# A nanobody against a Latilactobacillus head-tail connector protein

An arginine stands out on the helical face of this target, a head-tail connector protein from Latilactobacillus. The starting nanobody meets it with both an aspartate and a phenylalanine from CDR2.

Target sequence: MELTNLKNKLAIDSDVFNSMWQLSLDAAEAMIQGAVGSQKPEFYEDNKLYEMAVVMLTDHFFKNRSATTTGNIKETPLGVQSIILQLKPAYRLFKGGGDFGADS

Starting nanobody: EVQLVESGGGLVQPGGSLRLSCTTSTSLFGISAMGWYRQAPGKQRELVASILSDGFAFYADSMKGRFTISRDNARNTVFLEMNNLTTEDTAVYYCNARLRKRRGLYYSYWGQGTQVTVSS

Co-folded model of the target and the binder:
Amino acid sequence: MELTNLKNKLAIDSDVFNSMWQLSLDAAEAMIQGAVGSQKPEFYEDNKLYEMAVVMLTDHFFKNRSATTTGNIKETPLGVQSIILQLKPAYRLFKGGGDFGADS
Amino acid sequence: EVQLVESGGGLVQPGGSLRLSCTTSTSLFGISAMGWYRQAPGKQRELVASILSDGFAFYADSMKGRFTISRDNARNTVFLEMNNLTTEDTAVYYCNARLRKRRGLYYSYWGQGTQVTVSS
């Protein structure tokens, strides 16, 4: 997700914290993809549920980043956890139907 | 393009500790996130821990408090300290590097894996 798109979805007008927003965005994307699946990144292209989870988790990290240096899935907002649970089976079908089913 | 070499796996008794190392062929500054994943027989590969370029770390819930991920930028190395191991931690542990291909997209590079066996 582009930082400009994130800022638009969160109605952020200022550039003062762009580096901190970018770090939070990178953390959110890495955590969600790590929980769902990391071998087929094309699964996340144009994925509205993923984008919603990324926006929510990025906002969470930005507001809480200075208080902690660690995180985990169960400490994320419940809406993010719910989306991750929905994305997991969809990812397995995408991965298995694309590569795994063809090669195994 | 990124080569990853894991080391430090082996046989350990329940309650024991291990330290895994992953050395990259490129600077850690060019890598968005380094991570450890594991795969037990018959199971899906799952996230254990990940660490970002700024040192922010995150863990799967079952690993928090027992495992610590860290990075040594000077040696292009990421570590996983594993404590209080149980038989459920027996798996092949893989190092992973995520590089930004384009905004919102990543390349993933994987090591060959290192076996961790927890058995009495």

Numbering is sequential along each chain, with no antibody scheme applied. Every structure and outcome here is computed, and none is measured. Each design changes the nanobody and is compared with the parent, the best design up to that point.

## 1. Asp54Gly and Arg98Leu

Asp54 in CDR2 forms a salt bridge with target Arg65 and rests against target Leu23, while Arg98 in CDR3 hydrogen-bonds to target Gln33. On this prediction, the substitutions would make binding much weaker. No reliable pose emerges. Neither replacement can supply the original polar interaction, though their effects cannot be separated.

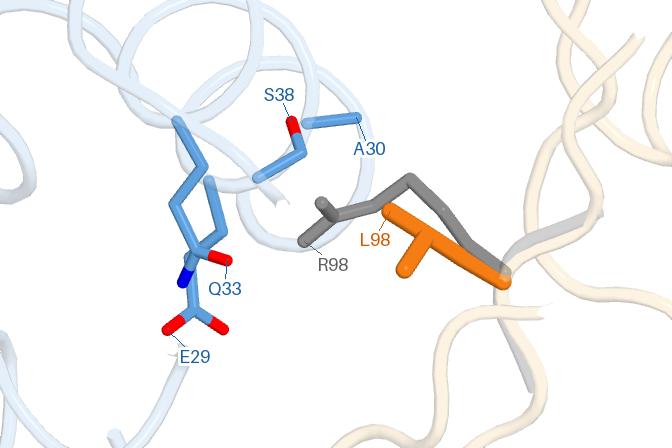
Arg98Leu on the parent's pose near target Ala30 and Gln33, with the old side chain gray, the new one orange and target residues blue. These views use one predicted model apiece and draw its polar contacts as dashes; the text goes by what most predictions agree on, which may be fewer bonds.

## 2. Arg103Lys and Tyr107Val

In CDR3, Arg103 lies against target Glu2, and Tyr107 has no consistent partner. When these substitutions are introduced, the modelled complex is tighter, and both are carried forward. Lys103 only grazes Glu2, and Val107 makes no lasting contact. The binder's Tyr37 and Trp110 gain packing on target Gly34 and Ser38 respectively, while its Leu105 leaves target Glu45. The benefit may come from a resettling of the nanobody.

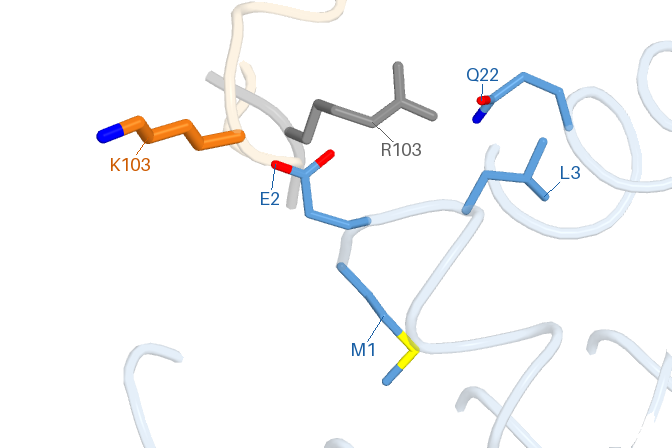
Arg103Lys beside target Met1 and Glu2.

## 3. Phe56His and Arg100Lys

Phe56 in CDR2 sits against target Arg65 and Thr70. Arg100 in CDR3 touches target Gln22 and forms a salt bridge with target Asp26. Changing both is predicted to impair binding severely, and the model cannot place the nanobody with confidence. Histidine is more polar than phenylalanine, and lysine lacks arginine's forked hydrogen-bonding group; either could matter.

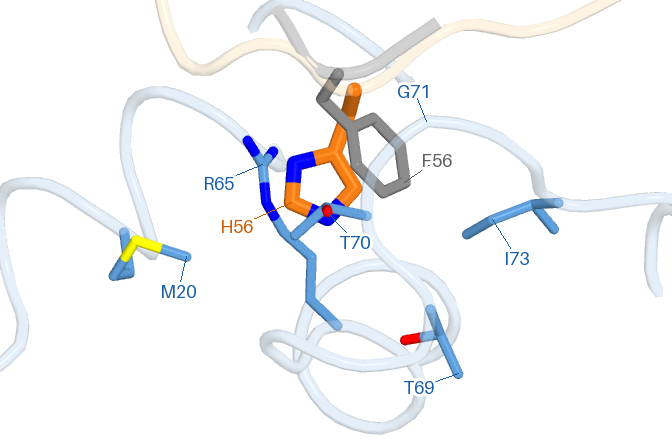
Phe56His on the parent's pose, near target Arg65 and Thr70.

## 4. Phe58Trp and Gly104Tyr

Phe58 in CDR2 covers target Ala27, Ala30 and Met31, while Gly104 in CDR3 shares a backbone hydrogen bond with target Met1. The thing to know about this pair is that it greatly weakens the predicted interaction, leaving no dependable pose. Both substitutions add bulk, which might crowd the helix surface or distort CDR3.

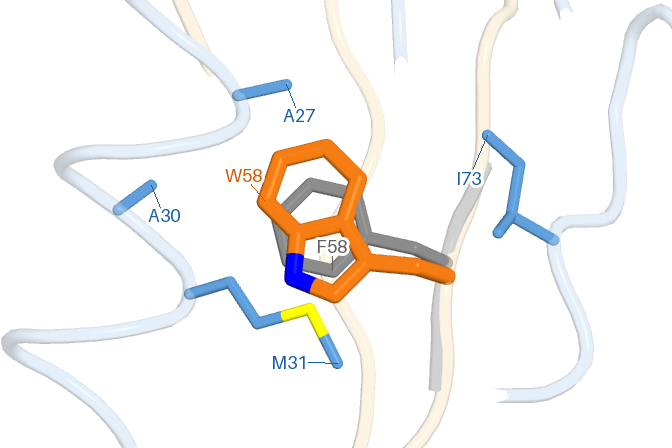
Phe58Trp on the parent's pose, against target Ala27, Ala30 and Met31.

## 5. Asp54Leu and Tyr106Asn

Asp54 still pairs with target Arg65 beside Leu23, and Tyr106 in CDR3 just brushes target Pro41. On this prediction, binding would be far weaker, with no convincing pose. Leucine could suit Leu23 but cannot balance the arginine's charge. That is a plausible cause, although losing the ring at 106 may contribute.

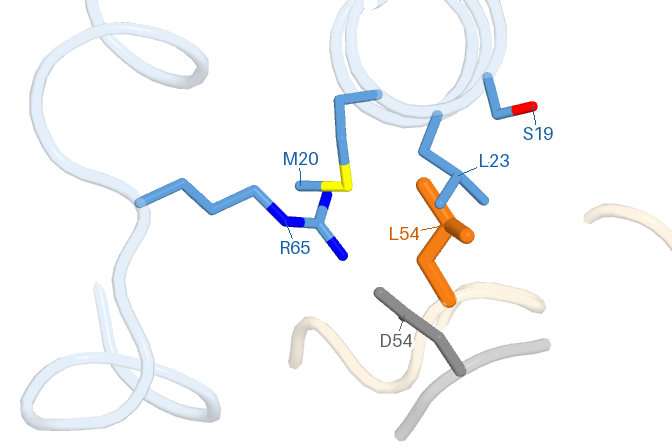
Asp54Leu on the parent's pose, near target Leu23 and Arg65.

## 6. Ser53Tyr and Arg100Ile

Ser53 in CDR2 makes glancing contact with target Leu23, and Arg100 reaches target Gln22 and Asp26. With both substitutions, the modelled complex is much weaker and its arrangement uncertain. Isoleucine cannot form the salt bridge to Asp26, and tyrosine may be too large for position 53.

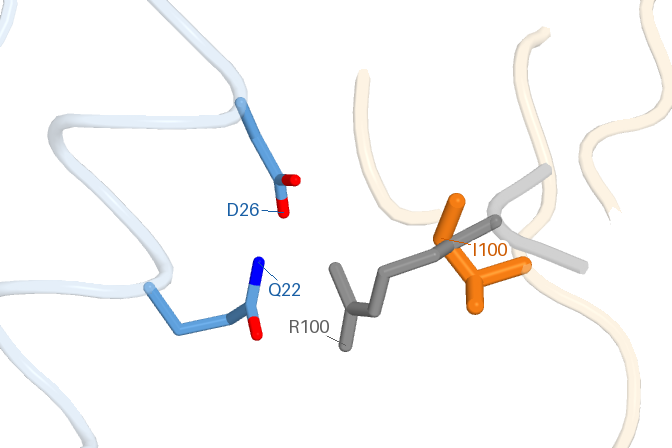
Arg100Ile on the parent's pose, facing target Gln22 and Asp26.

## 7. Ser32Thr

Ser32 in CDR1 sits at the very edge of contact with target Asp26. Ser32Thr is predicted to improve binding, and this design becomes the parent. Thr32 now packs against Asp26, as does the binder's Leu52. Threonine keeps the hydroxyl and adds a methyl group, which seems to fill a small gap beside the helix.

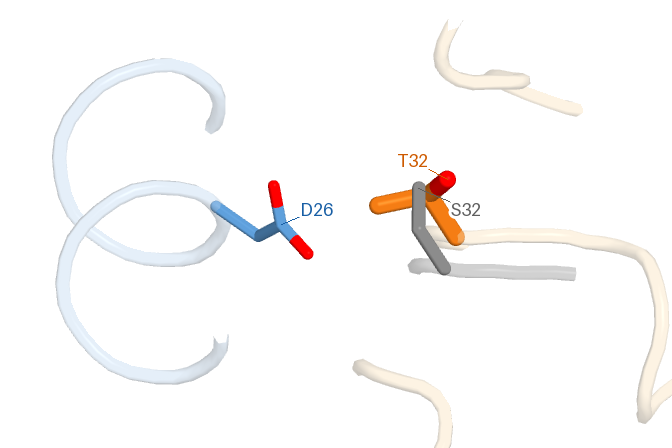
Ser32Thr next to target Asp26.

## 8. Tyr59Glu

Tyr59 in CDR2 hydrogen-bonds to target Gly71, backbone to backbone. Tyr59Glu greatly weakens the predicted interaction, and no trustworthy pose remains. Glutamate could make the same backbone bond, so that contact does not explain the result. A negative charge may be unwelcome here.

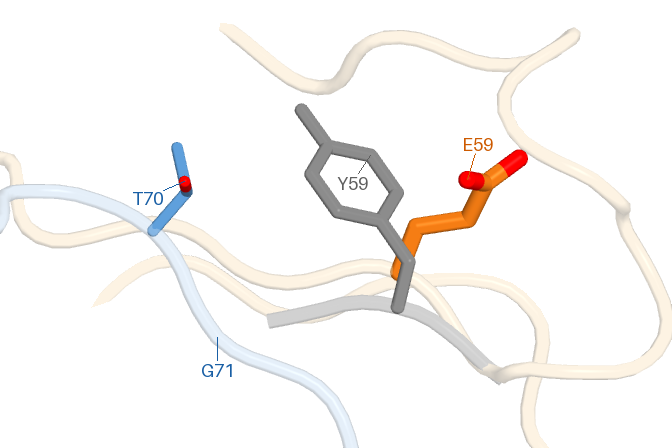
Tyr59Glu on the parent's pose, beside target Thr70 and Gly71.

## 9. Asp54Asn

Asp54 contacts target Leu23 and Arg65, and asparagine offers nearly the same shape without the charge. On this prediction, Asp54Asn would make binding much weaker. Asn54 still touches Leu23, but the salt bridge disappears. The binder's Phe56 also loses Arg65, its Leu52 loses target Asp26, and its Arg100 loses target Gln22. This single substitution suggests that the charge pair steadies the surrounding interface, consistent with the glycine and leucine designs.

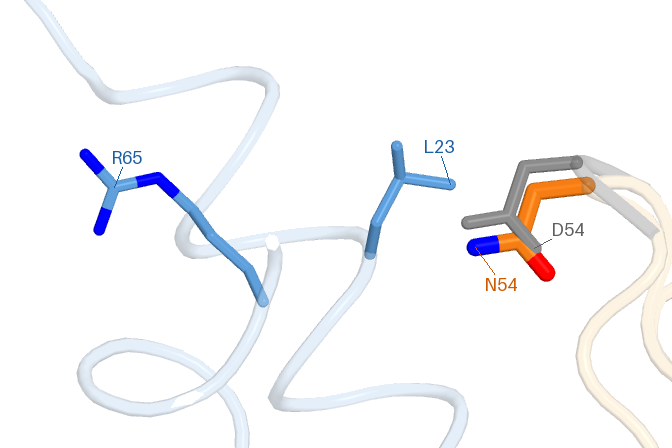
Asp54Asn with target Leu23 and Arg65.

## 10. Phe56Gln

In this parent, Phe56 nestles among target Ala27, Phe61, Arg65 and the loop from Thr69 to Gly71. When Phe56Gln is introduced, the modelled complex is weaker. The nanobody adopts a different pose, with Gln56 merely skimming target Ser19 and Leu23. A flexible polar chain apparently cannot replace a flat ring in this pocket.

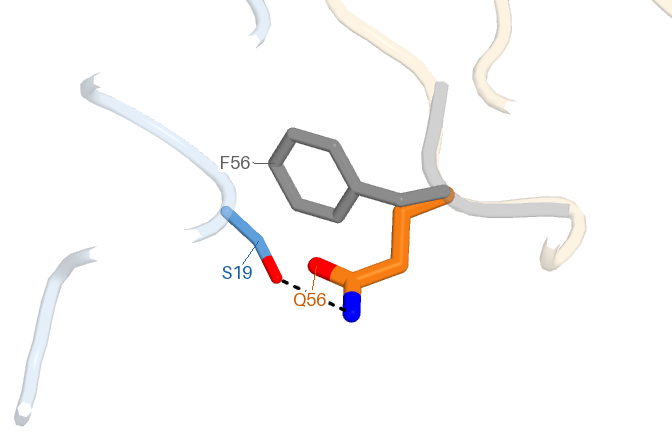
Phe56Gln near target Ser19, with the parent laid onto the new pose.

## 11. Phe56Tyr and Arg98Trp

Phe56 occupies that same pocket, while Arg98 lies on target Ala30 and hydrogen-bonds to target Gln33. These substitutions are expected to impair binding badly, and the pose becomes unreliable. The tyrosine hydroxyl may not fit, or tryptophan may crowd the helix while giving up the arginine's hydrogen bond.

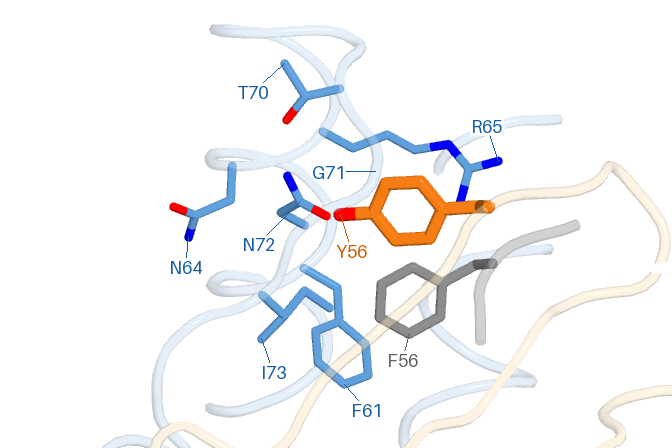
Phe56Tyr among target Phe61, Arg65, Thr70 and Gly71.

## 12. Phe56Leu

Here only Phe56 changes, in its pocket by target Phe61 and Arg65. Phe56Leu greatly weakens the predicted interaction, and the model finds no secure placement. Hydrophobicity alone therefore seems insufficient. Leucine lacks the broad aromatic face that can lie against an arginine and a neighbouring ring.

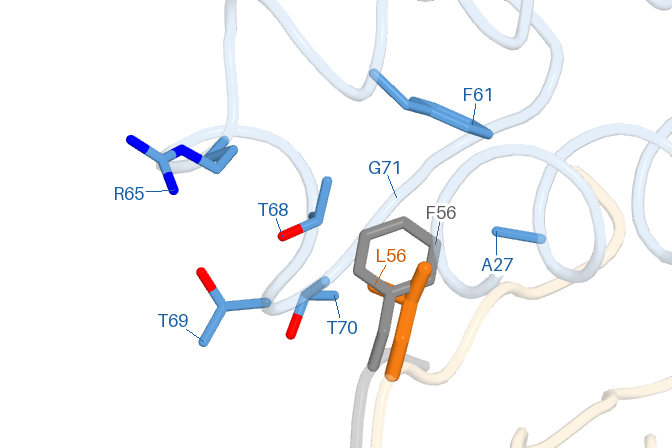
Phe56Leu among target Ala27, Phe61, Arg65 and Thr69.

## 13. Asp54Asn and Phe56Met

Asp54 and Phe56 both engage target Arg65, one through charge and the other through packing. On this prediction, replacing them would make binding far weaker, without a credible pose. Asp54Asn is already very damaging alone, so this shows only that methionine does not rescue it.

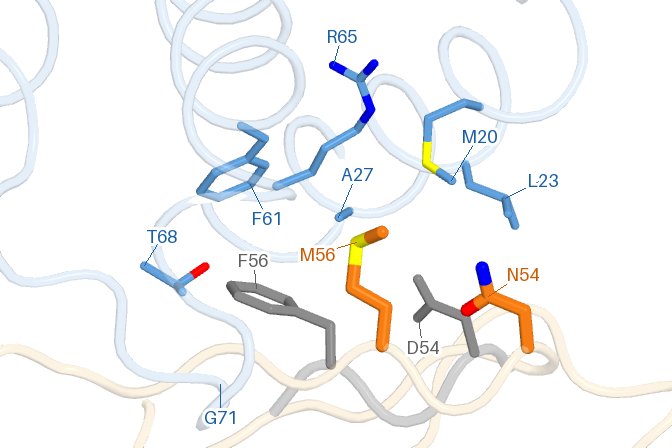
Phe56Met and Asp54Asn near target Leu23, Phe61 and Arg65.

## 14. Ala57Lys and Tyr59Gly

Both residues hold the target loop through backbone hydrogen bonds, Ala57 to Thr69 and Gly71, and Tyr59 to Gly71. When the substitutions are introduced, the modelled complex is tighter, and both are kept. Those bonds are gone: Lys57 only grazes target Gly71 and Lys74, and Gly59 brushes target Met31 and Ile73.

In the framework, the binder's Gln44 gains packing on target Tyr91 and its Leu47 gains a backbone hydrogen bond to target Gly34, while its Tyr37 loses a hydrogen bond to target Ser38. In CDR2, Leu52 trades target Asp26 for Leu23, and Phe56 leaves target Thr70. Releasing the loop may let the nanobody seat better elsewhere, though neither substitution can be credited alone.

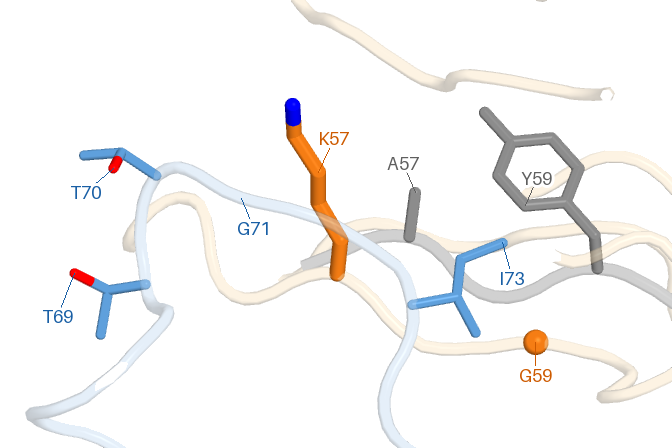
Ala57Lys and Tyr59Gly beside target Thr69, Thr70, Gly71 and Ile73.

## 15. Arg102Lys

Arg102 in CDR3 has no persistent contact with the target. Arg102Lys is predicted to impair binding severely. The lysine keeps the charge and likewise finds no partner, so the contacts offer no explanation.

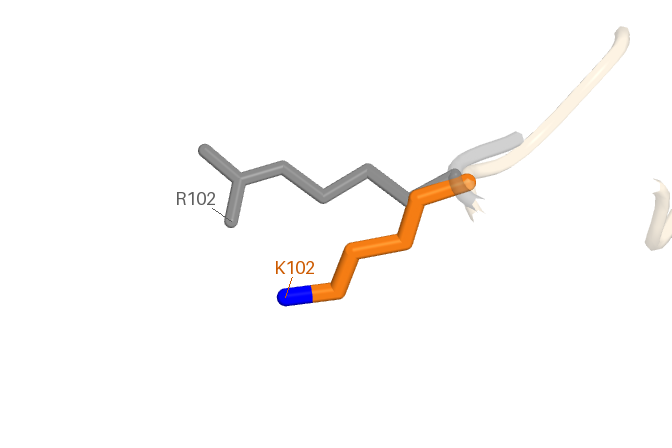
Arg102Lys, with no target residue close enough to be drawn.

## 16. Leu52Ile and Lys57Trp

Leu52 rests on target Leu23 and Ala27, and Lys57 lightly touches target Gly71 and Lys74. This pair weakens the predicted interaction. Ile52 keeps only Ala27, while Trp57 packs against target Thr70 and Gly71 and hydrogen-bonds to the Thr70 backbone. The binder's Tyr37 gains packing on target Gly34 and its Arg98 bonds to target Gln33, but the recent framework contacts of Gln44 and Leu47 vanish. The new contacts apparently do not repay those lost.

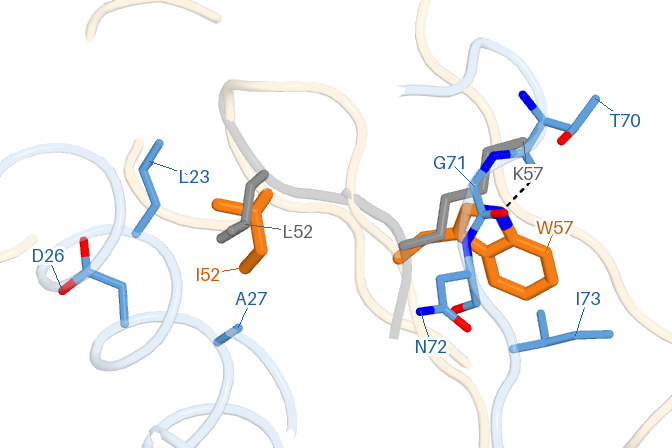
Lys57Trp and Leu52Ile near target Leu23, Ala27, Thr70 and Gly71.

## 17. Arg100Ser and Tyr106His

Both residues now engage target Asp26, Arg100 through its salt bridge and Tyr106 through a hydrogen bond. They also touch target Gln22 and Glu29 respectively. On this prediction, the substitutions would make binding much weaker, with no settled pose. Both replacements are shorter and may fail to reach Asp26.

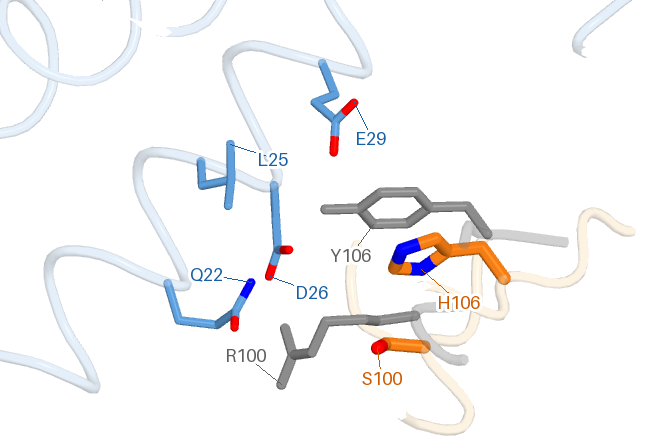
Tyr106His and Arg100Ser on the parent's pose, near target Gln22, Asp26 and Glu29.

## 18. Phe56Leu and Lys57Arg

Phe56 now contacts target Ala27, Phe61, Arg65 and Lys74, while Lys57 skims target Gly71 and Lys74. With these substitutions, the modelled complex is far weaker and cannot be positioned reliably. Phe56Leu alone has the same effect in an earlier parent, making the missing ring the likelier cause.

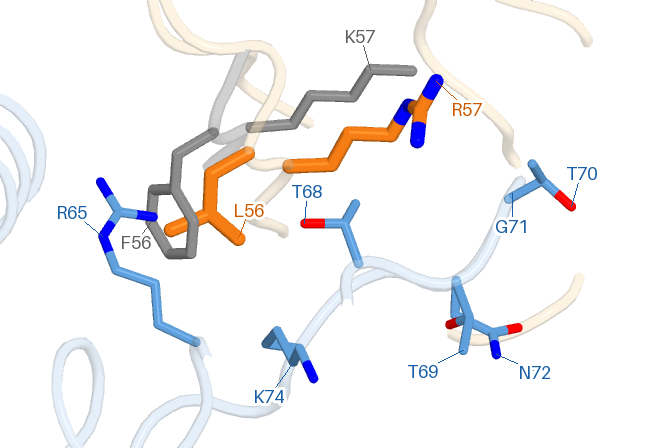
Phe56Leu and Lys57Arg near target Arg65, Gly71 and Lys74.

## 19. Lys103Asn and Tyr106Phe

Lys103 hardly reaches target Glu2, while Tyr106 lies across target Asp26 and Glu29 and hydrogen-bonds to Asp26. This pair is expected to impair binding greatly. Asn103 still grazes Glu2, and Phe106 stays on Asp26 but loses both the hydrogen bond and Glu29. The missing hydroxyl is a likely reason, although removing a positive charge near Glu2 could contribute.

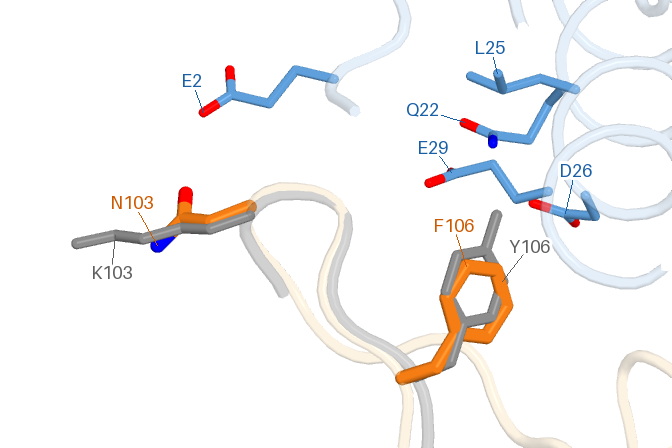
Tyr106Phe and Lys103Asn near target Glu2, Asp26 and Glu29.

## What this target wants from a binder

The best overall is design 14, carrying Ser32Thr, Ala57Lys, Tyr59Gly, Arg103Lys and Tyr107Val. Its predicted binding is far better than the starting nanobody's, though confidence in the modelled interface is only moderate.

Final nanobody: EVQLVESGGGLVQPGGSLRLSCTTSTSLFGITAMGWYRQAPGKQRELVASILSDGFKFGADSMKGRFTISRDNARNTVFLEMNNLTTEDTAVYYCNARLRKRKGLYVSYWGQGTQVTVSS

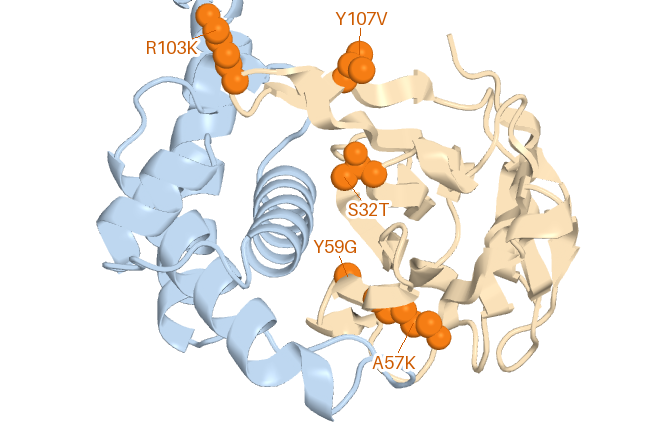
The final complex, with the target pale blue, the binder pale orange and the side chains that differ from the start as orange spheres.

The predictions most clearly favor Asp54 and Phe56 in the binder: a negative charge for target Arg65, and an aromatic ring for the adjoining pocket by target Phe61. Around target Asp26, they favor the binder's Thr32 for close packing, Arg100 for a salt bridge and Tyr106 for a hydrogen bond, although the last two are only tested alongside other substitutions.

The binder's Leu52 and Phe58 provide hydrophobic cover for target Leu23, Ala27, Ala30 and Met31. Its framework completes the interface, with Gln44 on target Tyr91, Leu47 on target Gly34, and Asp61 and Lys64 along the target loop from Ile73 to Thr76. Backbone bonds to target Gly71 appear dispensable when Lys57 and Gly59 come together.

The predictions argue against neutralizing binder position 54, removing the ring at 56, putting glutamate at 59 or shortening Arg100. They also favor keeping Arg102, even though it has no steady partner on the target.